Interviewer: The target is a DUF1330 domain-containing protein from Pseudomonadota.

Target sequence: MTQPAASSHAVIVMYDAPAELDAWMHGDHYREVLATPGVTGVRRYEVLDGPQACRKYLAVIETDDLDATLAWRDSEAGARSQQDANQRGVANRLGLTCRRIY

Starting nanobody, numbered sequentially along the chain: QVQLAESGGGLVQAGGSLRLSCAASGRTDGLVRMGWFRQAPGKERDFVAGISLLDGYTYYADSVKGRFTITRDNYKNTLYLQMDSLKPEDTAVYYCKGDLLIPGEYRVKKVWGQGTLVTVSS

Modelled complex:
């Protein structure tokens, strides 16, 4: 079994969402995320513990072209995608852009 | 399984134009992204242009912006690269790439075409 090449960067998004969104999130939404420029993978976590302002969920979006991924996020297409998620109940986003160092 | 077949490469004078085609066949329902890459001799494969298949978003390397245009004919499952104002530094083997989502996977799988040579003479 061939191990996938490690991605150079990640966009980490913490957020709140009702559990009713799981099917959409893991289906259509993550298909859209995986279609985003540069994106190589996505993993979603439920946050079990953290500071008082901690969000309920965390997603790690891996990318080999961070600039292209961020350009899409900041485009009209990215804005429409975010608005759709917001209207469905995704809220309180906190985003981080990261470079892999190990 | 998805197969990609490029065509349209050739020899062209600087300032000229070429149109590359990439026909996708097989189980193409999992394709979420397509693009063009190029490789000059002794160099790594560099990104040229891409398109997200769900929303049609296009994006380009800085070196080709304003000169190259990526489009897709969804009906024919064919990707195009219109290359205008060609320069000698555009000389390379051009590869079509598809990013395939396998159901249940958290990562995309890359599929490559065989490549088509573009030579731009001075």
């Amino acid at each position: 079994m061939t191990q996938p090449a490690a991605s150079s960067h990640a966009v980490i998004v913490m957020y709140d969402a009702p559990a009713e969104l799981d099917a959409w999130m893991h289906g259509d939404h993550y298909r859209e995320v995986l279609a985003t420029p540069g994106v190589t993978g996505v993993r979603r976590y439920e946050v079990l513990d953290g500071p008082q302002a901690c969000r309920k969920y965390l997603a790690v979006i891996e990318t080999d072209d961070l600039d292209a991924t961020l350009a899409w996020r900041d485009s009209e297409a990215g804005a429409r995608s975010q608005q759709d998620a917001n209207q469905r109940g995704v809220a309180n986003r906190l985003g981080l852009t990261c470079r892999r160092i190990y | 399984q998805v197969q990609l077949a490029e065509s349209g490469g050739g020899l062209v004078q600087a300032g000229g134009s070429l149109r590359l085609s990439c026909a996708a066949s097989g189980r193409t329902d999992g394709l979420v992204r397509m693009g063009w890459f190029r490789q000059a001799p002794g160099k790594e494969r560099d990104f040229v242009a891409g398109i997200s298949l769900l929303d049609g978003y296009t994006y380009y390397a800085d070196s080709v912006k304003g000169r190259f245009t990526i489009t897709r004919d969804n009906y024919k499952n064919t990707l195009y690269l219109q290359m205008d104002s060609l320069k000698p530094e555009d000389t390379a083997v051009y590869y079509c790439k598809g990013d395939l989502l396998i159901p249940g996977e958290y990562r995309v799988k890359k599929v490559w075409g065989q490549g088509t040579l573009v030579t731009v003479s001075s």

Designer: Every structure and binding outcome here is computed rather than measured.

Interviewer: What does R107→M do in the binder's CDR3? The arginine rests against target G41 and forms a salt bridge with E62.

Designer: The predicted effect is negative. Methionine keeps the G41 contact but cannot pair with E62, so the charge probably matters. R107 stays.

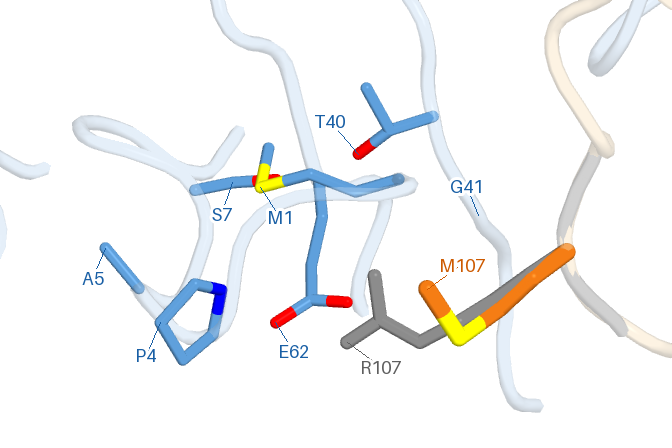
R107→M near target G41 and E62, with the old side chain gray, the new one orange and target residues blue. In every panel, a dashed line is a polar contact in that particular model; a bond that most other predictions lack is treated as absent in the text.

Interviewer: What about L31→I/Y57→K? Binder L31 grazes target R31, while Y57, in CDR2, lies against target P37, W72 and S75.

Designer: That is a large predicted loss, with no reliable bound arrangement. Lysine may suit that largely nonpolar patch poorly, though either mutation could be responsible.

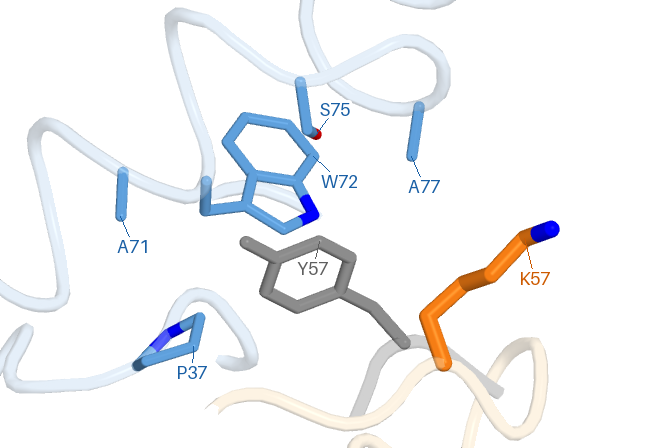
Y57→K beside target P37, W72 and S75.

Interviewer: And D29→P/G30→I in CDR1? The backbone of D29 hydrogen-bonds to target R31, which G30 only brushes.

Designer: The prediction is essentially unchanged, so we keep the starting design. The hydrogen bond goes, as does binder V32's contact with target R31, suggesting these contribute little.

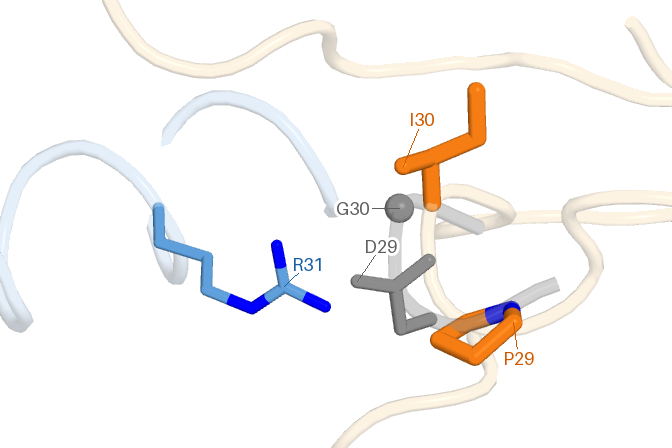
D29→P/G30→I near target R31.

Interviewer: How does Y59→N/Y106→Q fare? Y59 touches target P37, and Y106 bonds backbone to backbone with target V42.

Designer: It is a predicted gain and becomes the best design so far. Both contacts persist. Binder R33 trades its hydrogen bonds to the target backbone for contact with P37, and R107 nears the like-charged target R43. None of that readily explains the gain.

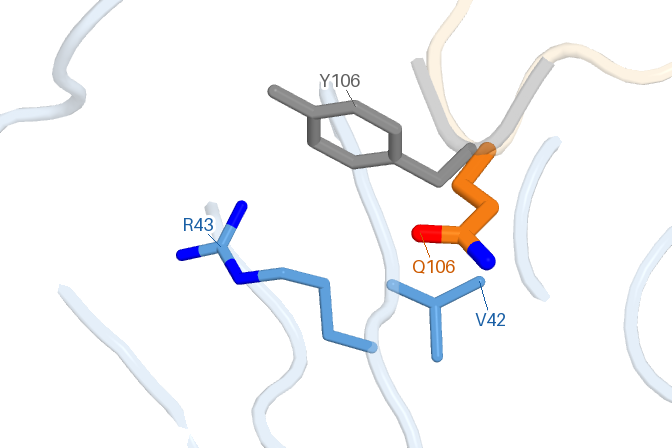
Y106→Q beside target V42 and R43.

Interviewer: Building on that, what about S52→G/Y57→F? S52 now just grazes target A35, and Y57 sits against P37 and W72.

Designer: This variant is less likely to bind, by the model. Phenylalanine keeps those contacts and adds target S75, but glycine holds no stable contact and binder N59 leaves P37. Glycine may loosen CDR2, though its effect isn't isolated.

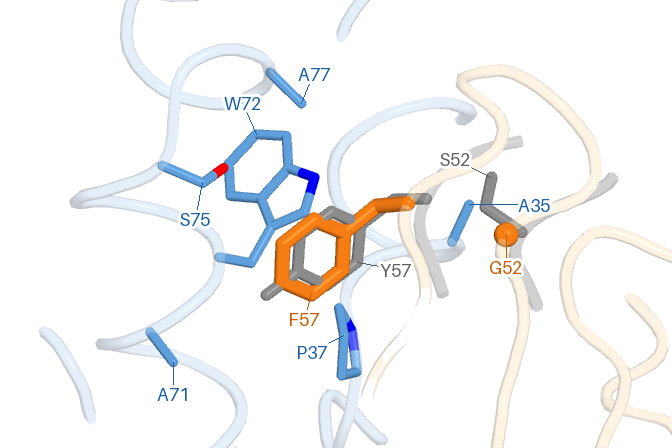
S52→G/Y57→F near target A35, P37 and W72.

Interviewer: And Y57→R alone, replacing the ring that meets target P37 and W72?

Designer: The predicted effect is strongly negative, and no convincing complex forms. A flexible, charged side chain probably cannot replace an aromatic face against proline and tryptophan.

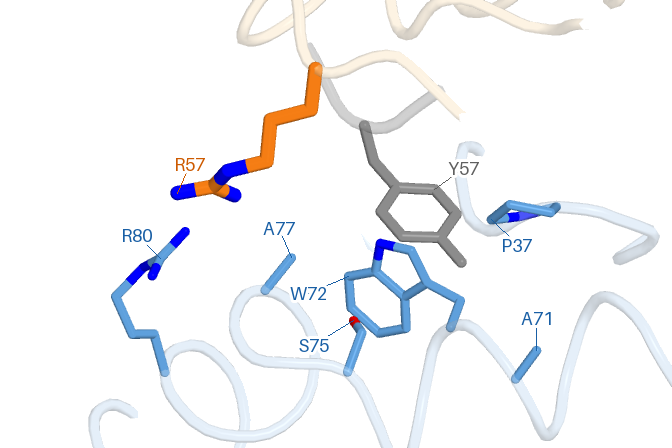
Y57→R near target P37, W72 and R80.

Interviewer: What of the opposite charge, in D55→E/Y57→E? D55 sits near the similarly charged target E32, and Y57 still covers P37 and W72.

Designer: Another large predicted loss, without a dependable pose. D55→E may contribute, but every charged replacement at 57 so far fits a need for the ring.

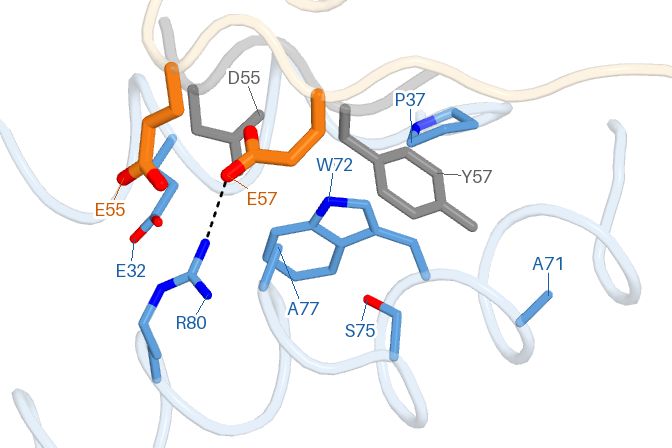
D55→E/Y57→E near target E32, P37 and W72.

Interviewer: What happens with S52→N, given the serine's faint contact with target A35?

Designer: The predicted effect is positive, so it joins the best design so far. Asparagine nestles against A35 and hydrogen-bonds to its backbone. Binder R33 regains bonds to the backbone of target L34 and T36, and D55 no longer crowds target E32. The amide seems to reach further than serine and steady its neighbours.

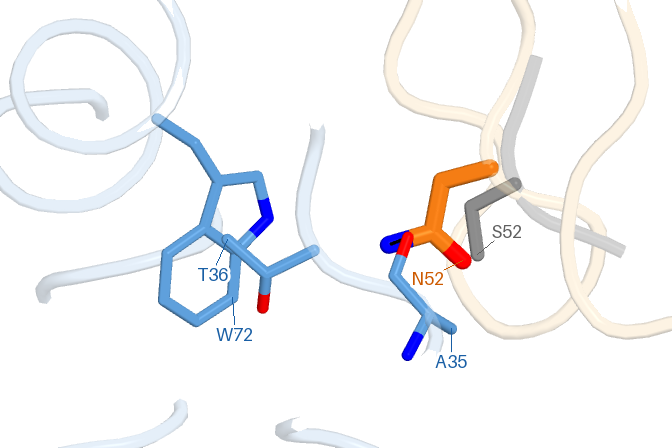
S52→N beside target A35 and T36.

Interviewer: Then N52→A/D55→E? N52 holds target A35, and D55 hydrogen-bonds to target W72.

Designer: It is far less likely to bind, by the model. Alanine hardly reaches A35, glutamate loses W72 and approaches target E32, and binder R33 loses its bonds to the target backbone. Missing hydrogen bonds and charge repulsion could both contribute.

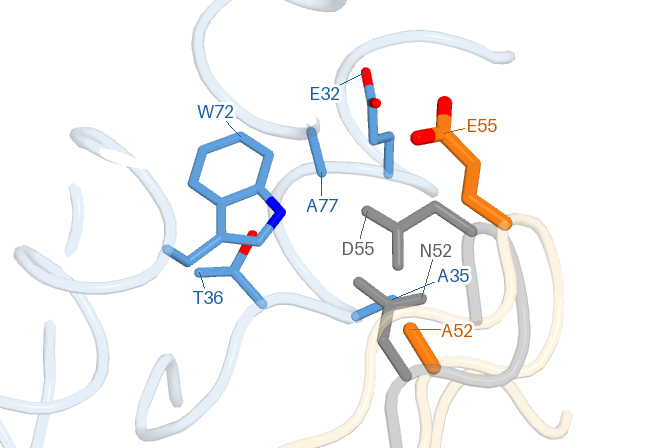
N52→A/D55→E near target E32, A35 and W72.

Interviewer: How about L54→D/N59→T? L54 leans on target R31 and A35, and N59 on P37.

Designer: The predicted loss is large. Aspartate forms a salt bridge with R31 but gives up A35, while threonine scarcely meets P37. The new charge pair apparently cannot repay the lost packing.

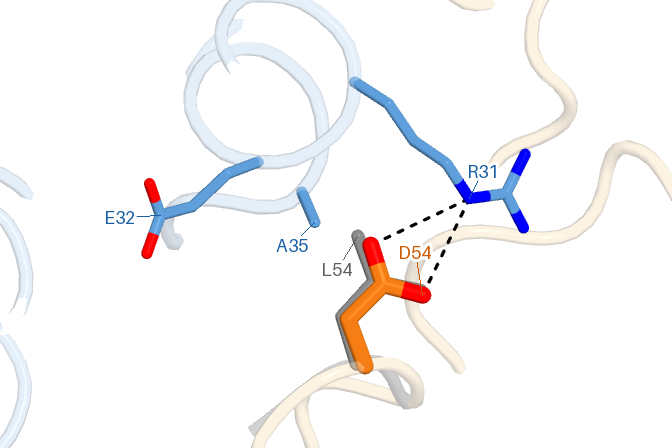
L54→D beside target R31, E32 and A35.

Interviewer: And N59→Y/L101→W? N59 touches target P37, while L101, in CDR3, lies on the target helix at R31 and L34.

Designer: This one is more likely to bind, by the model, and is now the best design so far. The restored tyrosine sits on P37, tryptophan extends to target Y30, and binder L54 picks up target E32. Broader ring surfaces may help, but neither mutation can take sole credit.

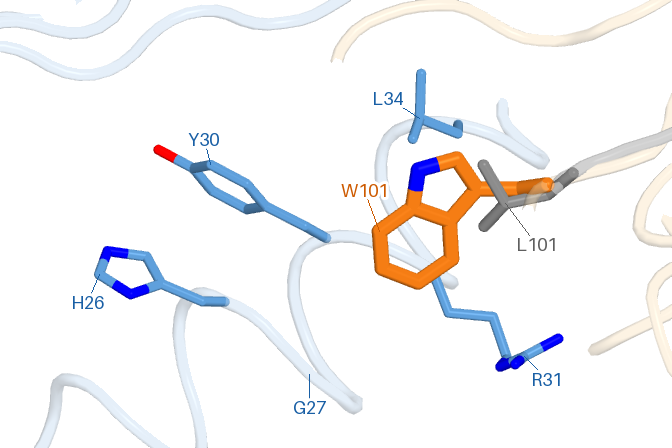
L101→W against target Y30, R31 and L34.

Interviewer: What does L54→V/W101→L do? L54 contacts target R31, E32 and A35, and W101 covers Y30, R31 and L34.

Designer: The predicted effect is neutral, and neither is adopted. Valine lets go of R31 and leucine of Y30, while binder Y57 gains target A77. Smaller hydrophobic residues seem adequate, which cautions against crediting tryptophan for the previous gain.

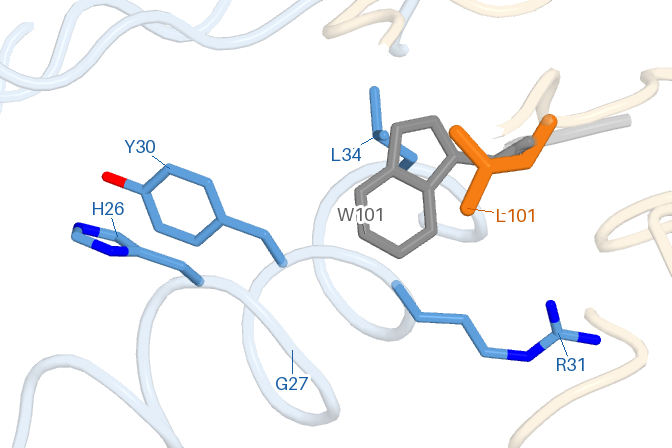
W101→L near target Y30, R31 and L34.

Interviewer: What about Y59→L/W101→E, replacing the rings on target P37 and on Y30, R31 and L34?

Designer: That gives a predicted loss. Leucine still meets P37, and glutamate keeps R31 and L34, forming a salt bridge with the arginine but missing Y30. Again, pairing with target R31 seems not to make up for reduced nonpolar surface.

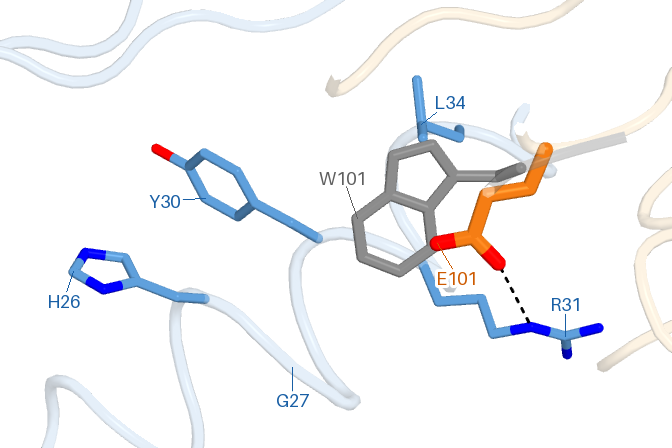
W101→E near target Y30, R31 and L34.

Interviewer: And R33→W/P103→W? Binder R33 hydrogen-bonds to the backbone of target L34, T36 and V39, while P103 skims target R31.

Designer: The predicted effect is sharply negative, with no trustworthy placement of the binder. Tryptophan cannot reproduce arginine's fan of hydrogen bonds, and bulk at either position may obstruct the fit.

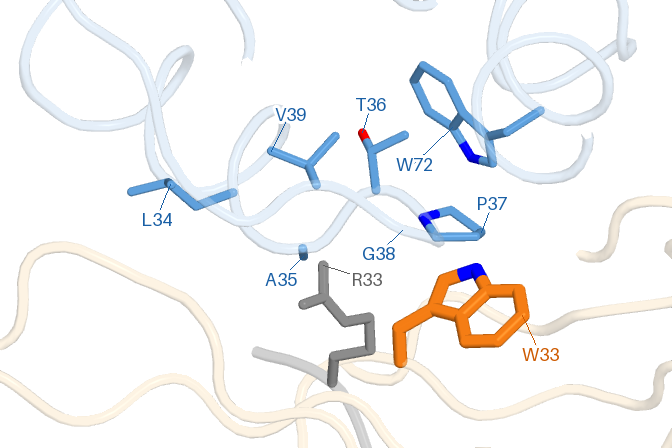
R33→W near target L34, T36 and V39.

Interviewer: How does R33→M/Y59→V compare? It replaces that same backbone-bonding arginine and the tyrosine on target P37.

Designer: It is less likely to bind, by the model. Both new side chains touch P37, but the arginine's hydrogen bonds are gone. That is a plausible cause, as is the smaller residue at 59.

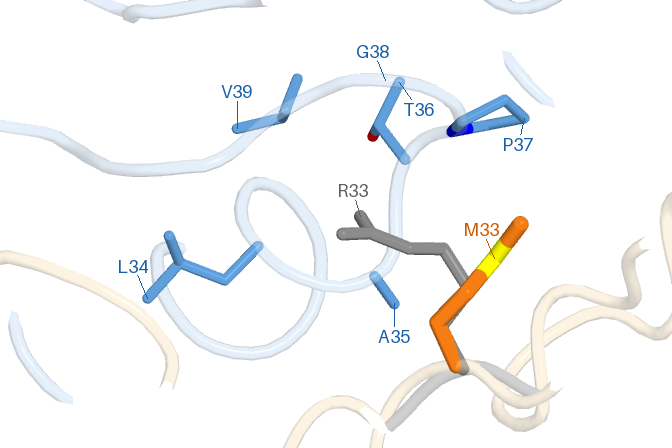
R33→M near target L34, T36, P37 and V39.

Interviewer: What about Y57→F/Y59→W? Both tyrosines touch target P37, and Y57 also meets W72 and S75.

Designer: There is no clear predicted gain or loss, so the tyrosines stay. Phenylalanine keeps the same partners, and tryptophan adds target A68. The rings seem to matter more than the hydroxyls.

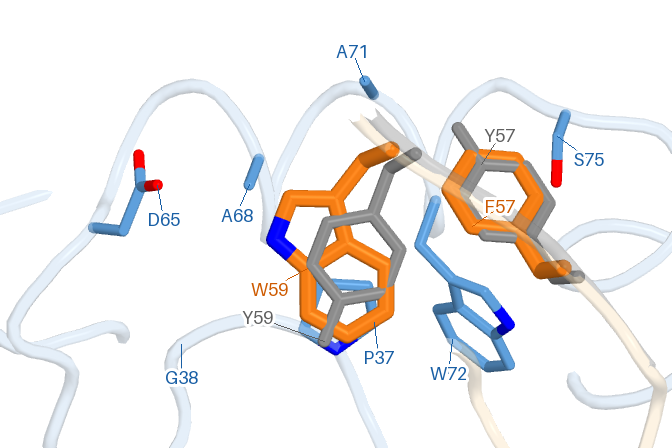
Y57→F/Y59→W near target P37, A68 and W72.

Interviewer: And Y59→R alone, where the tyrosine rests on target P37?

Designer: The result is a predicted loss, although arginine keeps P37, reaches target A68 and forms a salt bridge with D65. The contacts don't explain it; perhaps an exposed ion pair is worth less than a ring against proline.

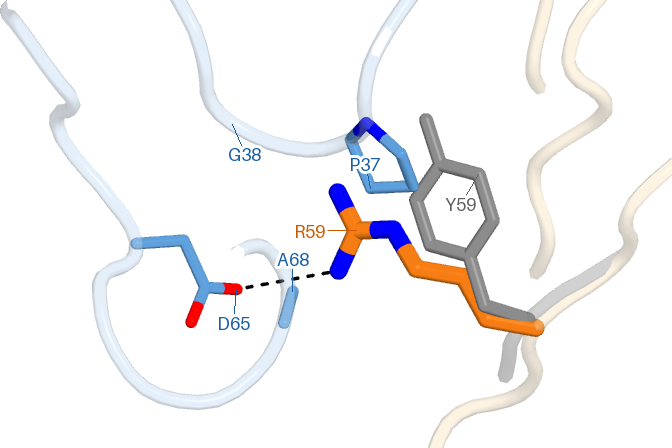
Y59→R near target P37, D65 and A68.

Interviewer: What about V108→A? The valine touches target L34 and T40 and bonds backbone to backbone with T40.

Designer: It is about as likely to bind, by the model, and valine stays. Alanine only grazes those residues, but binder R107 gains contact with T40, and R33 with target A35, which may compensate.

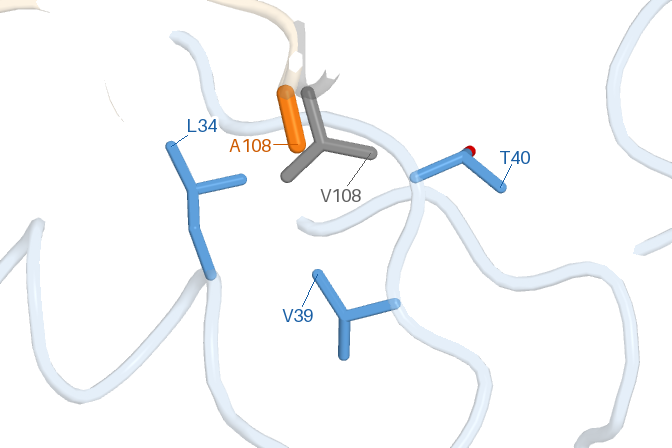
V108→A near target L34, V39 and T40.

Interviewer: And R33→P/D55→G? R33 bonds to the backbone of target L34, T36 and V39, and D55 to W72.

Designer: The predicted loss is large, and no credible complex emerges. Both side chains' hydrogen bonding is removed, and proline and glycine may also reshape the loops.

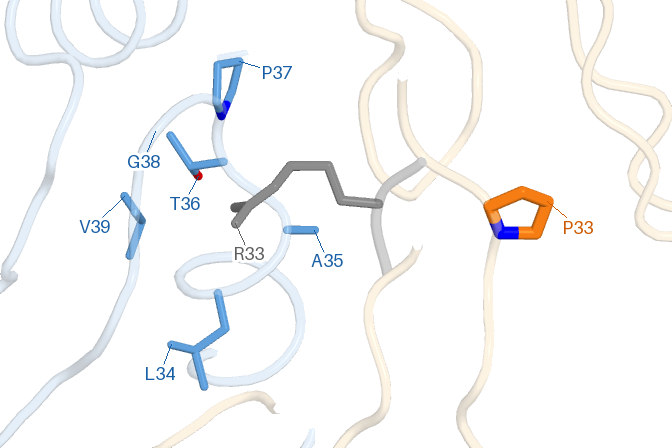
R33→P, overlaid on the earlier design's pose, near target L34, T36 and V39.

Interviewer: Which design is best overall?

Designer: The one carrying S52→N/L101→W/Y106→Q, with tyrosine back at 59. It is far more likely to bind than the start, by the model, and its interface is confidently predicted. Its Q106 also hydrogen-bonds to target R43.

Final sequence: QVQLAESGGGLVQAGGSLRLSCAASGRTDGLVRMGWFRQAPGKERDFVAGINLLDGYTYYADSVKGRFTITRDNYKNTLYLQMDSLKPEDTAVYYCKGDLWIPGEQRVKKVWGQGTLVTVSS

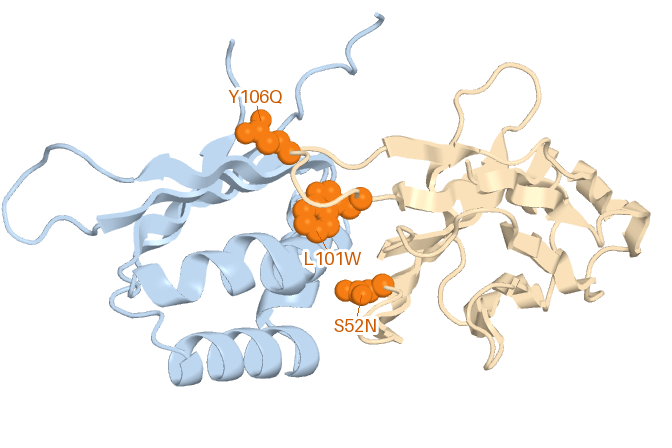
The final complex, with the target pale blue, the binder pale orange and side chains that differ from the start as orange spheres.

Interviewer: What does this target want from a binder?

Designer: The predictions favor hydrogen bonds to the target backbone from L34 to V39, supplied by binder R33 and N52, although R33 is only ever replaced alongside another mutation. They favor an aromatic ring at binder 57 against target P37 and W72, probably another at 59, and D55 bonding to W72. Binder 54 and 101 suit hydrophobic side chains along the target helix, with some freedom in size. In CDR3, Q106 and V108 pair with the target strand at V42 and T40, while R107 supplies a positive charge for target E62.

They disfavor charge at binder 57 and, less certainly, a longer acid at 55 near target E32. Avoid trading packing for salt bridges too: variants that do so at 54, 59 or 101 all show a predicted loss.